Target: DUF4188 domain-containing protein from Variovorax.

Target sequence: MINRERLTAKLEGDFVVFLIGMRINQPLKLHKWLPVAAAMPRMLKELQQQPERGLLHAELWFSRTILVLQYWRSMEQLLAYAKDKEAEHLPAWRAFNKAIGTDGSVGIWHETYAVSPGTYENIYVNMPPFGLGGAGALRSVAEANRSAAARLRATKSARADLRLP

Starting binder: HPPSEEEAAEDLALFALAMIVAIRKADKAEELAEESGGSGASAEEIAYYLRIAQRAQSYVMLYMRNGGGFTPEERERIRAFLREHLQ

Folding the sequences together gives this model.
């Protein structure tokens, strides 16, 4: 259900945005991409069932490129999951390594961003709860926060000591 | 009730085939768009292939949201869809 208001999300404290993707360059070569793609839902189910591991929210896009946008509590928790031999990411990691060392039939990428209060802003209009709105608290945009600069400053309020340079 | 080994294998195959249909039908729509420049008659055909691609994507999303599998009802629907659109 979409929300007809202008909304913005705030997530207290530091957090991490993690983007991971796989491009299926040669779809008929199932043995190259399918193991990686099949491991993704198992990993997400594990993380949803074990919130203490630190995944706050994920968004999934599905086309030629599979993209998973993830919001994590901390860098330490993300890195711990990536190294956990008992976690469902290990089958995905093995499939990823196998795919890289072949004929370019899959493309693999990821980007990781550490985010602090006052370093982000966001807005959602006519959207369901989405993105950071699934990880943090959604609020209506006040008149004072209609500009991106104002919204950026508003995410800093949890750090009242103003230690920015 | 965990799925049987046979059910899990079928669900993986249905997921893979849905992915292939999604990619190939979207590619067909793109090819038509490039050939026609988006003319009216081609626009209807482009929309047809995009609708099939979107339905296939919805089945891919179900597999992902279910943590790697389908319900019996979903499996029946996906079989029928693939029977009609897998080329």
């Amino acid at each position: 259900m979409i929300n007809r208001e202008r909304l913005t999300a705030k997530l207290e404290g530091d957090f991490v945005v993690f983007l991971i993707g796989m491009r299926i360059n040669q779809p008929l070569k199932l043995h190259k991409w399918l193991p990686v793609a099949a491991a993704m839902p198992r990993m997400l189910k594990e993380l949803q069932q074990q919130p203490e591991r630190g995944l706050l929210h994920a968004e999934l896009w599905f086309s030629r490129t599979i993209l998973v946008l993830q919001y994590w509590r901390s860098m330490e928790q993300l890195l711990a999951y990536a190294k956990d031999k008992e976690a469902e990411h290990l089958p995905a990691w093995r499939a990823f390594n196998k795919a890289i060392g072949t004929d370019g039939s899959v493309g693999i990428w990821h980007e990781t961003y550490a985010v602090s209060p006052g370093t982000y802003e966001n807005i959602y209009v006519n959207m369901p709860p989405f993105g950071l709105g699934g990880a943090g608290a959604l609020r209506s945009v006040a008149e004072a926060n209609r500009s991106a600069a104002a919204r950026l400053r508003a995410t800093k309020s949890a750090r009242a000591d103003l230690r920015l340079p | 009730h965990p799925p049987s080994e046979e059910e899990a294998a079928e669900d993986l195959a249905l997921f893979a085939l849905a992915m292939i249909v999604a990619i190939r039908k979207a590619d067909k729509a793109e090819e038509l768009a490039e050939e026609s420049g988006g003319s009216g008659a081609s626009a209807e055909e482009i929309a047809y292939y995009l609708r099939i691609a979107q339905r296939a994507q919805s089945y891919v999303m179900l597999y992902m949201r279910n943590g790697g599998g389908f319900t019996p009802e979903e499996r029946e629907r996906i079989r029928a869809f693939l029977r009609e659109h897998l080329q």

All structures and effects on binding here are computed predictions, not measurements.

## Round 1: F15V/I23Q

If you make F15V/I23Q in this binder, predicted binding falls sharply. Both positions are on helix 1, where F15 rests against target L34 and A37, and I23 against target I24, P27 and R64. Valine shortens the first side chain and glutamine makes the second polar, plausibly weakening two hydrophobic patches. The variant cannot be placed reliably, so its contacts are unknown. The starting binder remains the baseline.

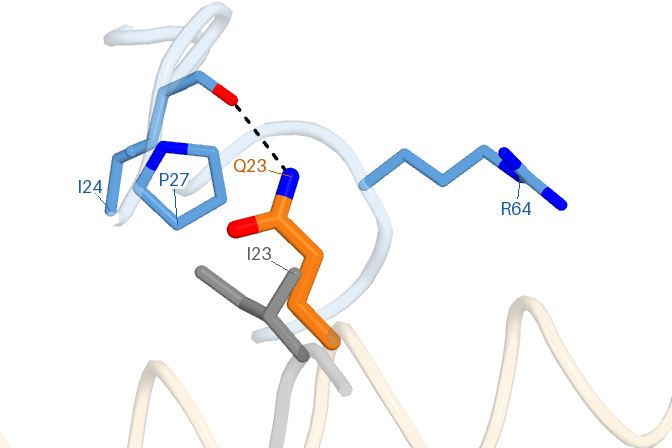
I23Q beside target I24, P27 and R64, with the old side chain gray, the new one orange and target residues blue. Each close-up shows one of several predicted models, with close polar atoms joined by dashes; a bond that most other predictions lack is treated as absent in the text.

## Round 2: S42N/Q57W

Trying S42N/Q57W; binding rises, per model. On helix 2, Q57 hydrogen-bonds to the backbone of target F62, whereas W57 lies against target F62 and S63. Binder loop position 42 has no lasting contact as either serine or asparagine. The broad indole ring may add useful packing, but its effect cannot be separated from the loop change. Both mutations enter the baseline.

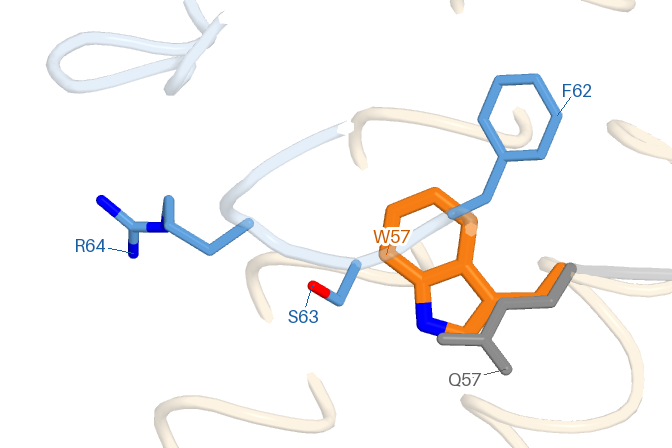
Q57W with target F62, S63 and R64.

## Round 3: A16L/I23W

Consider A16L/I23W, which is predicted to worsen binding greatly. In the baseline, helix 1 holds A16 against target L34 and I23 against target I24, P27 and R64. Both replacements are hydrophobic but bulkier, and no dependable pose emerges. Crowding at sites that are already filled is a reasonable guess. The pair is dropped.

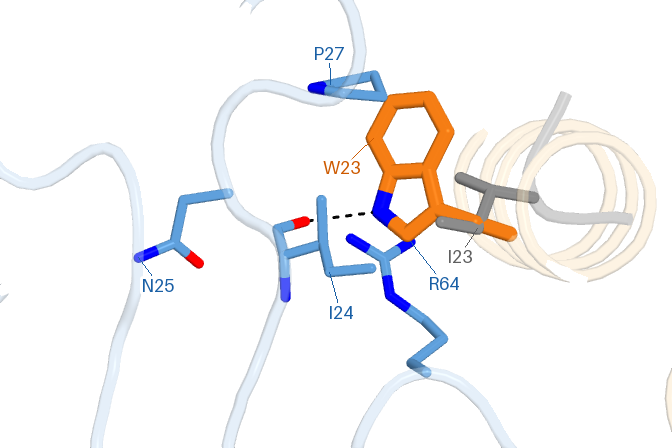
I23W with target I24, N25, P27 and R64.

## Round 4: A41E/W57Q

If you make A41E/W57Q, computed binding stays about where it is. Binder loop position 41 has no steady contact before or after. Q57 gives up the tryptophan's contact with target S63, but packs against target F62 and regains the backbone hydrogen bond. Binder M19 also picks up F62. Tryptophan therefore looks dispensable, unless A41E masks its loss. The baseline keeps A41 and W57.

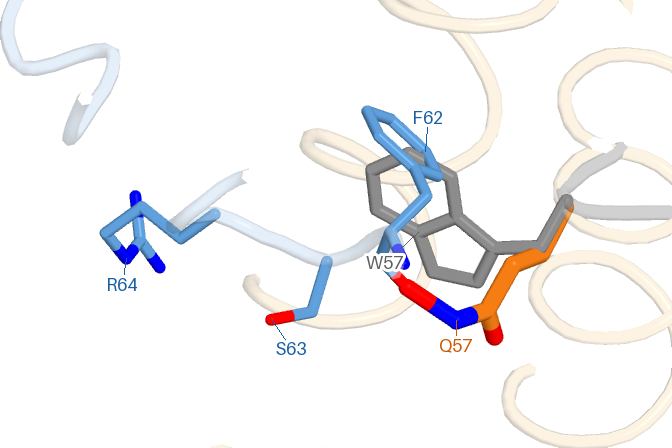
W57Q with target F62, S63 and R64.

## Round 5: M19A/R24M/W57Q

Trying M19A/R24M/W57Q; modelled binding improves. On helix 1, M19 contacts target W33 and I66, while A19 contacts W33 and F62. Binder M24 grazes target L28, where arginine had no steady partner, and Q57 again hydrogen-bonds to the F62 backbone. Elsewhere, binder F15 gains target F62 and binder M64 loses target M40.

A smaller residue at 19 may let the helix settle better against the target's aromatic rings, though no mutation is isolated here. All three join the baseline.

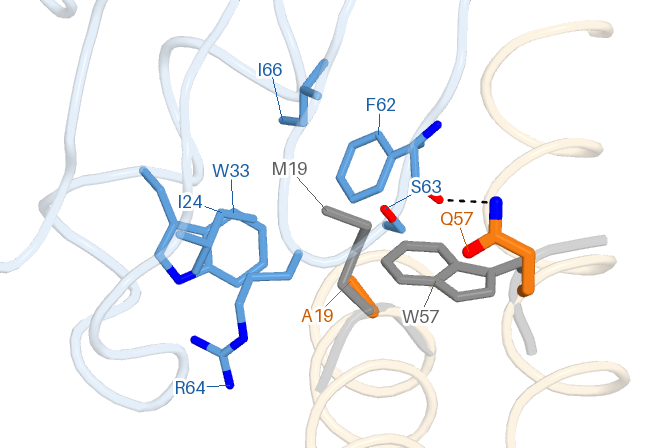
M19A/W57Q with target I24, W33, F62, S63, R64 and I66.

## Round 6: F15L/A16V/Y63W

Consider F15L/A16V/Y63W, which makes expected binding much weaker. Binder F15 reaches target L34, A37 and F62, but L15 holds none of them. V16 still meets target L34, and W63 on helix 2 still meets target P41. The pose shifts, with binder I23 trading target R64 for F62. Losing the phenyl ring is a likely contributor, although added bulk at 16 or 63 could also displace the binder. The baseline stands.

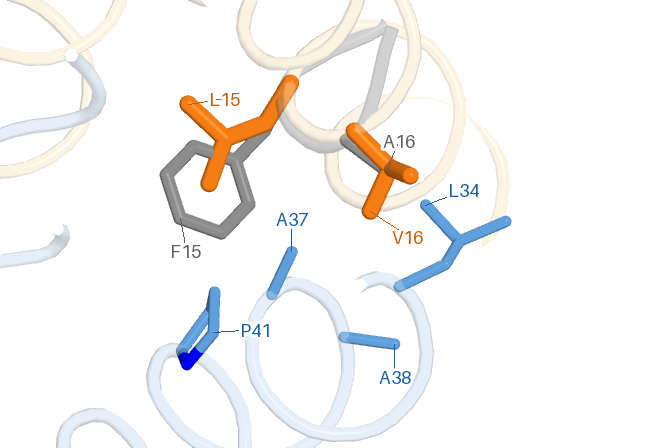
F15L/A16V with target L34, A37, A38 and P41, the old binder laid onto the new pose.

## Round 7: F15L/I23V/M64F

If you make F15L/I23V/M64F, predicted binding goes down. L15 retains only target L34, and the shorter V23 keeps target P27 and R64 but loses I24. On helix 2, F64 meets target P41, L60 and F62, just as methionine does. Binder A16 gains target L30. Thinner hydrophobic coverage at 15 and 23 could explain the decline, without clearing F64. None is kept.

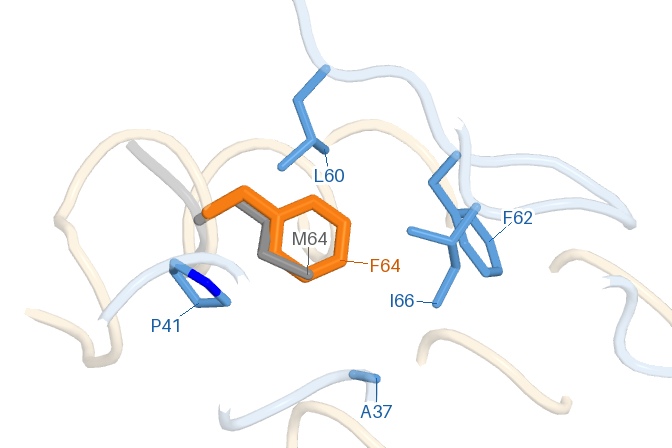
M64F with target A37, P41, L60, F62 and I66.

## Round 8: I23V/G67P

Trying I23V/G67P; binding drops, per model. V23 again loses target I24. In the binder loop, G67 only brushes target P41, R42 and K45, while P67 sits against P41 and K45. Nearby contacts rearrange: binder Q57 adds packing with target F62 and binder M64 gains target I66, but F15 and M64 lose F62, and binder Y63 loses P41. The shorter valine, the rigid proline or both may be responsible. The baseline is unchanged.

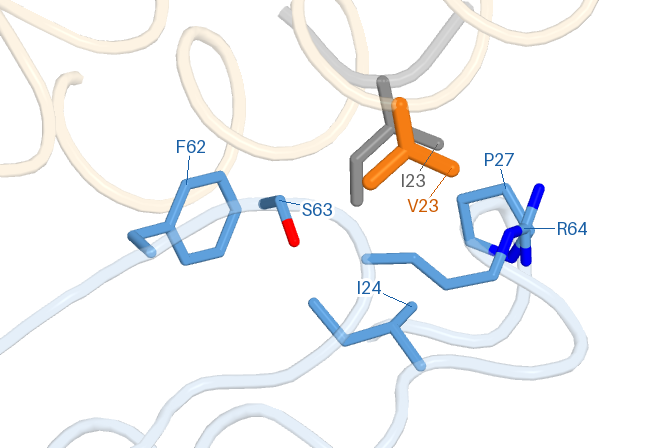
I23V with target I24, P27, F62, S63 and R64.

## Round 9: L12I/M24L/G68K

Consider L12I/M24L/G68K, which leaves computed binding roughly alone. The pose, however, is different. On helix 1, position 12 moves from target L34 to A38, P41 and R42, and position 24 exchanges a faint touch on target L28 for packing against P27. In the loop, K68 loses glycine's marginal contact with target P41. The new contacts may simply offset the old ones, and the mutations are not carried forward.

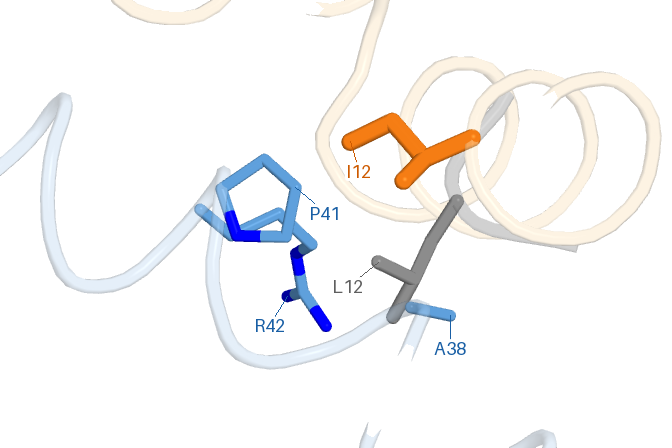
L12I with target A38, P41 and R42, the old binder laid onto the new pose.

## Round 10: A19M/M24R/Q57A

If you make A19M/M24R/Q57A, modelled binding falls steeply. M19 adds target I24 and I66 to alanine's W33 and F62, and binder R24 skims target L28 as methionine does. A57 touches F62, but its methyl group cannot hydrogen-bond to the backbone. Binder F15 and M64 lose F62, while binder A22 gains it and M64 gains target M40.

The missing hydrogen bond and the extra bulk near F62 are both plausible costs, despite methionine's wider reach. The baseline stays.

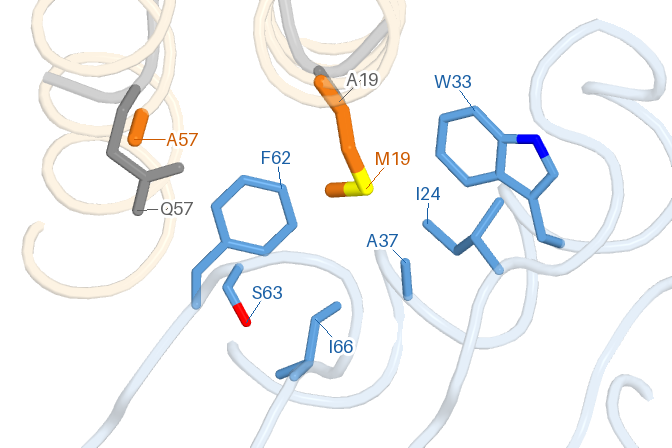
A19M/Q57A with target I24, W33, A37, F62, S63 and I66.

## Round 11: A19K/I20L/V60T

Trying A19K/I20L/V60T; predicted binding drops heavily. In the baseline, A19 faces target W33 and F62, I20 covers target P27, L28 and L30, and V60 on helix 2 meets F62. The variant has no trustworthy placement. A charged lysine and a polar threonine probably suit this aromatic patch poorly, since burying them costs interactions with water. Leucine's different branching may matter too. All three are discarded.

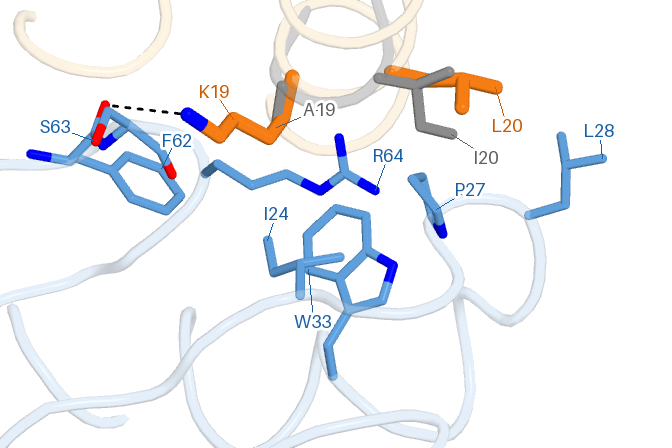
A19K/I20L with target I24, P27, L28, W33 and F62.

## Round 12: Q57M/M64F/G67P

Consider Q57M/M64F/G67P, which is expected to weaken binding severely. Methionine cannot reproduce the Q57 side-chain hydrogen bond to target F62. Phenylalanine replaces a flexible chain lying against target P41, L60 and F62, and proline restricts the loop near target P41, R42 and K45. Any of these could hurt, but the pose is too uncertain to show how. The baseline holds.

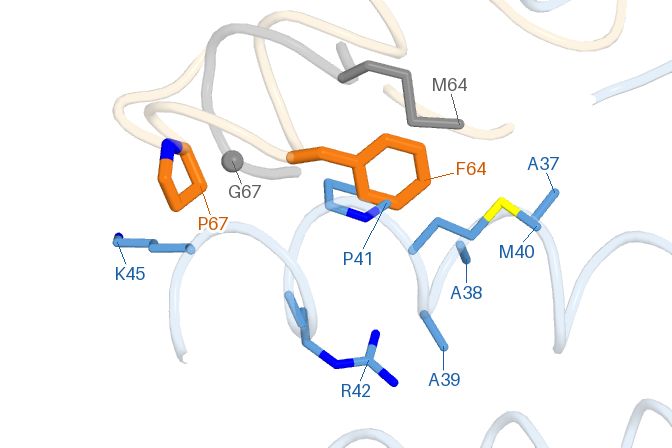
M64F/G67P with target A37, M40, P41, R42 and K45, the variant laid onto the earlier design's pose.

## Round 13: D11S/L62I/G69S

If you make D11S/L62I/G69S, predicted binding goes up. Binder positions 11 (helix 1), 62 (helix 2) and 69 (loop) have no persistent target contact before or after. Binder M64 regains target M40, but the contacts do not otherwise explain the gain. An indirect effect on the binder's shape or charge is possible. All three enter the baseline.

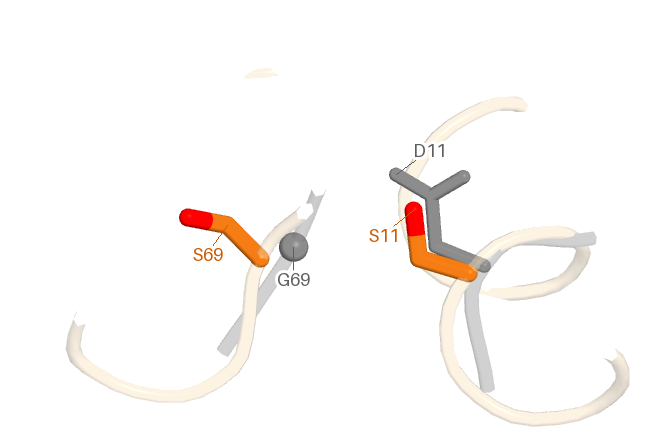
D11S/G69S, with no target residue close enough to draw.

## Round 14: A19M/M64F

Trying A19M/M64F; binding declines, per model. M19 adds target A37 and I66 to W33 and F62, and F64 adds target I66 to M40, P41 and L60. Binder F15, I20 and A22 gain target A38, W33 and F62 respectively, while I20 loses target L28 and binder M61 loses F62. The larger side chains touch more of the target yet may disturb their neighbours' fit. Neither is retained.

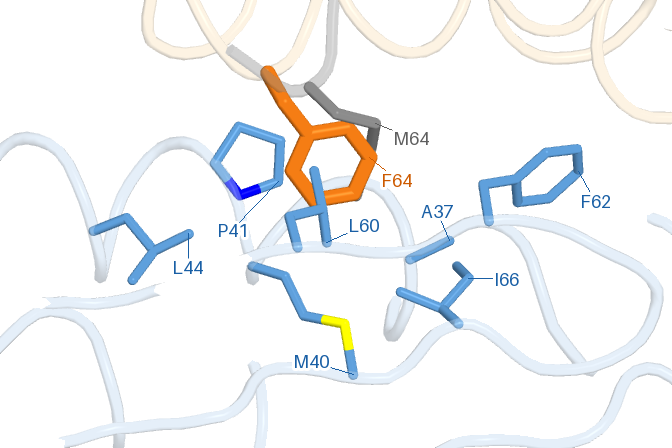
M64F with target A37, M40, P41, L44, L60, F62 and I66.

## Round 15: L12V/D27L/V60A

Consider L12V/D27L/V60A, which greatly worsens computed binding. In the baseline, L12 meets target L34, V60 meets target F62, and D27 on helix 1 forms a salt bridge with target R64. The mutations trim two hydrophobic side chains and remove the arginine's charged partner. Each is a plausible loss, though no reliable pose is available to check. The baseline is kept.

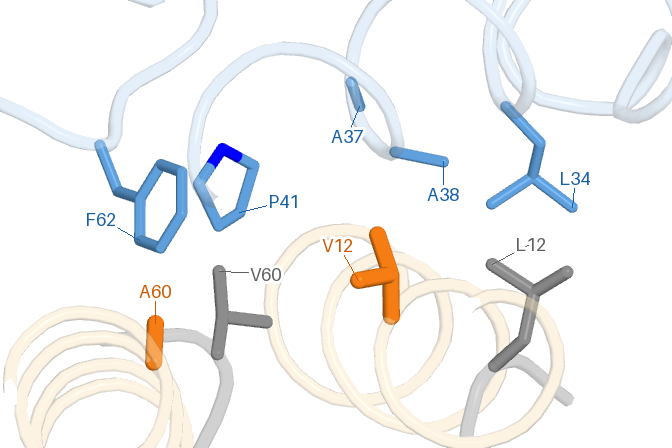
L12V/V60A with target L34, A37, A38, P41 and F62.

## Final design

The best design is the baseline from round 13, carrying D11S/M19A/R24M/S42N/L62I/G69S. It is predicted to bind far better than the start, and its interface is modelled with confidence.

Final binder: HPPSEEEAAESLALFALAAIVAIMKADKAEELAEESGGSGANAEEIAYYLRIAQRAQSYVMIYMRNGGSFTPEERERIRAFLREHLQ

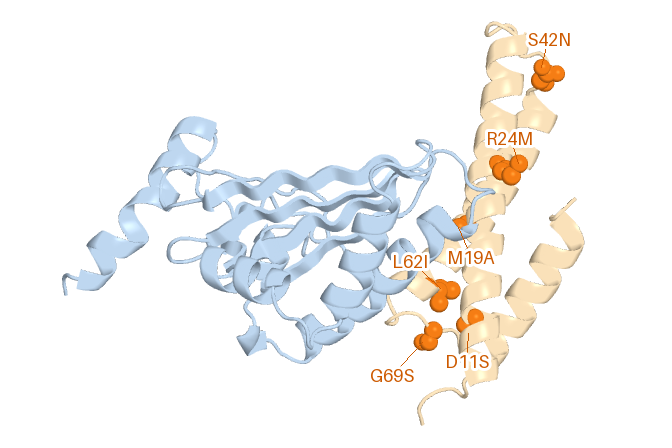
The whole final complex, with the target pale blue, the binder pale orange and side chains that differ from the start as orange spheres.

## What this target wants

The predictions favor a mostly hydrophobic face spread over two helices. On binder helix 1, L12, F15 and A16 gather around target L34, A19 meets target W33 and F62, and I20 and I23 cover the region around target P27. On helix 2, V60 and M61 meet target F62, Y63 meets target P41, and M64 spans target M40, P41 and L60. Polar contacts complete the interface: binder D27 pairs with target R64, while binder Q57 and R65 hydrogen-bond to the backbones of target F62 and L60.

Because the mutations come in groups, preferences at single positions are inferences. The favored pattern is an aromatic ring at 15, small residues at 16 and 19, isoleucine at 23, an acid at 27, valine at 60 and flexible methionine at 64. Glutamine or tryptophan serves at 57, whereas alanine and methionine there appear only in variants predicted to be much weaker. The predictions argue against charged or polar groups in the hydrophobic face, shortening its packing residues at 15, 23 and 60, proline at 67, and adding bulk merely to touch more of the target.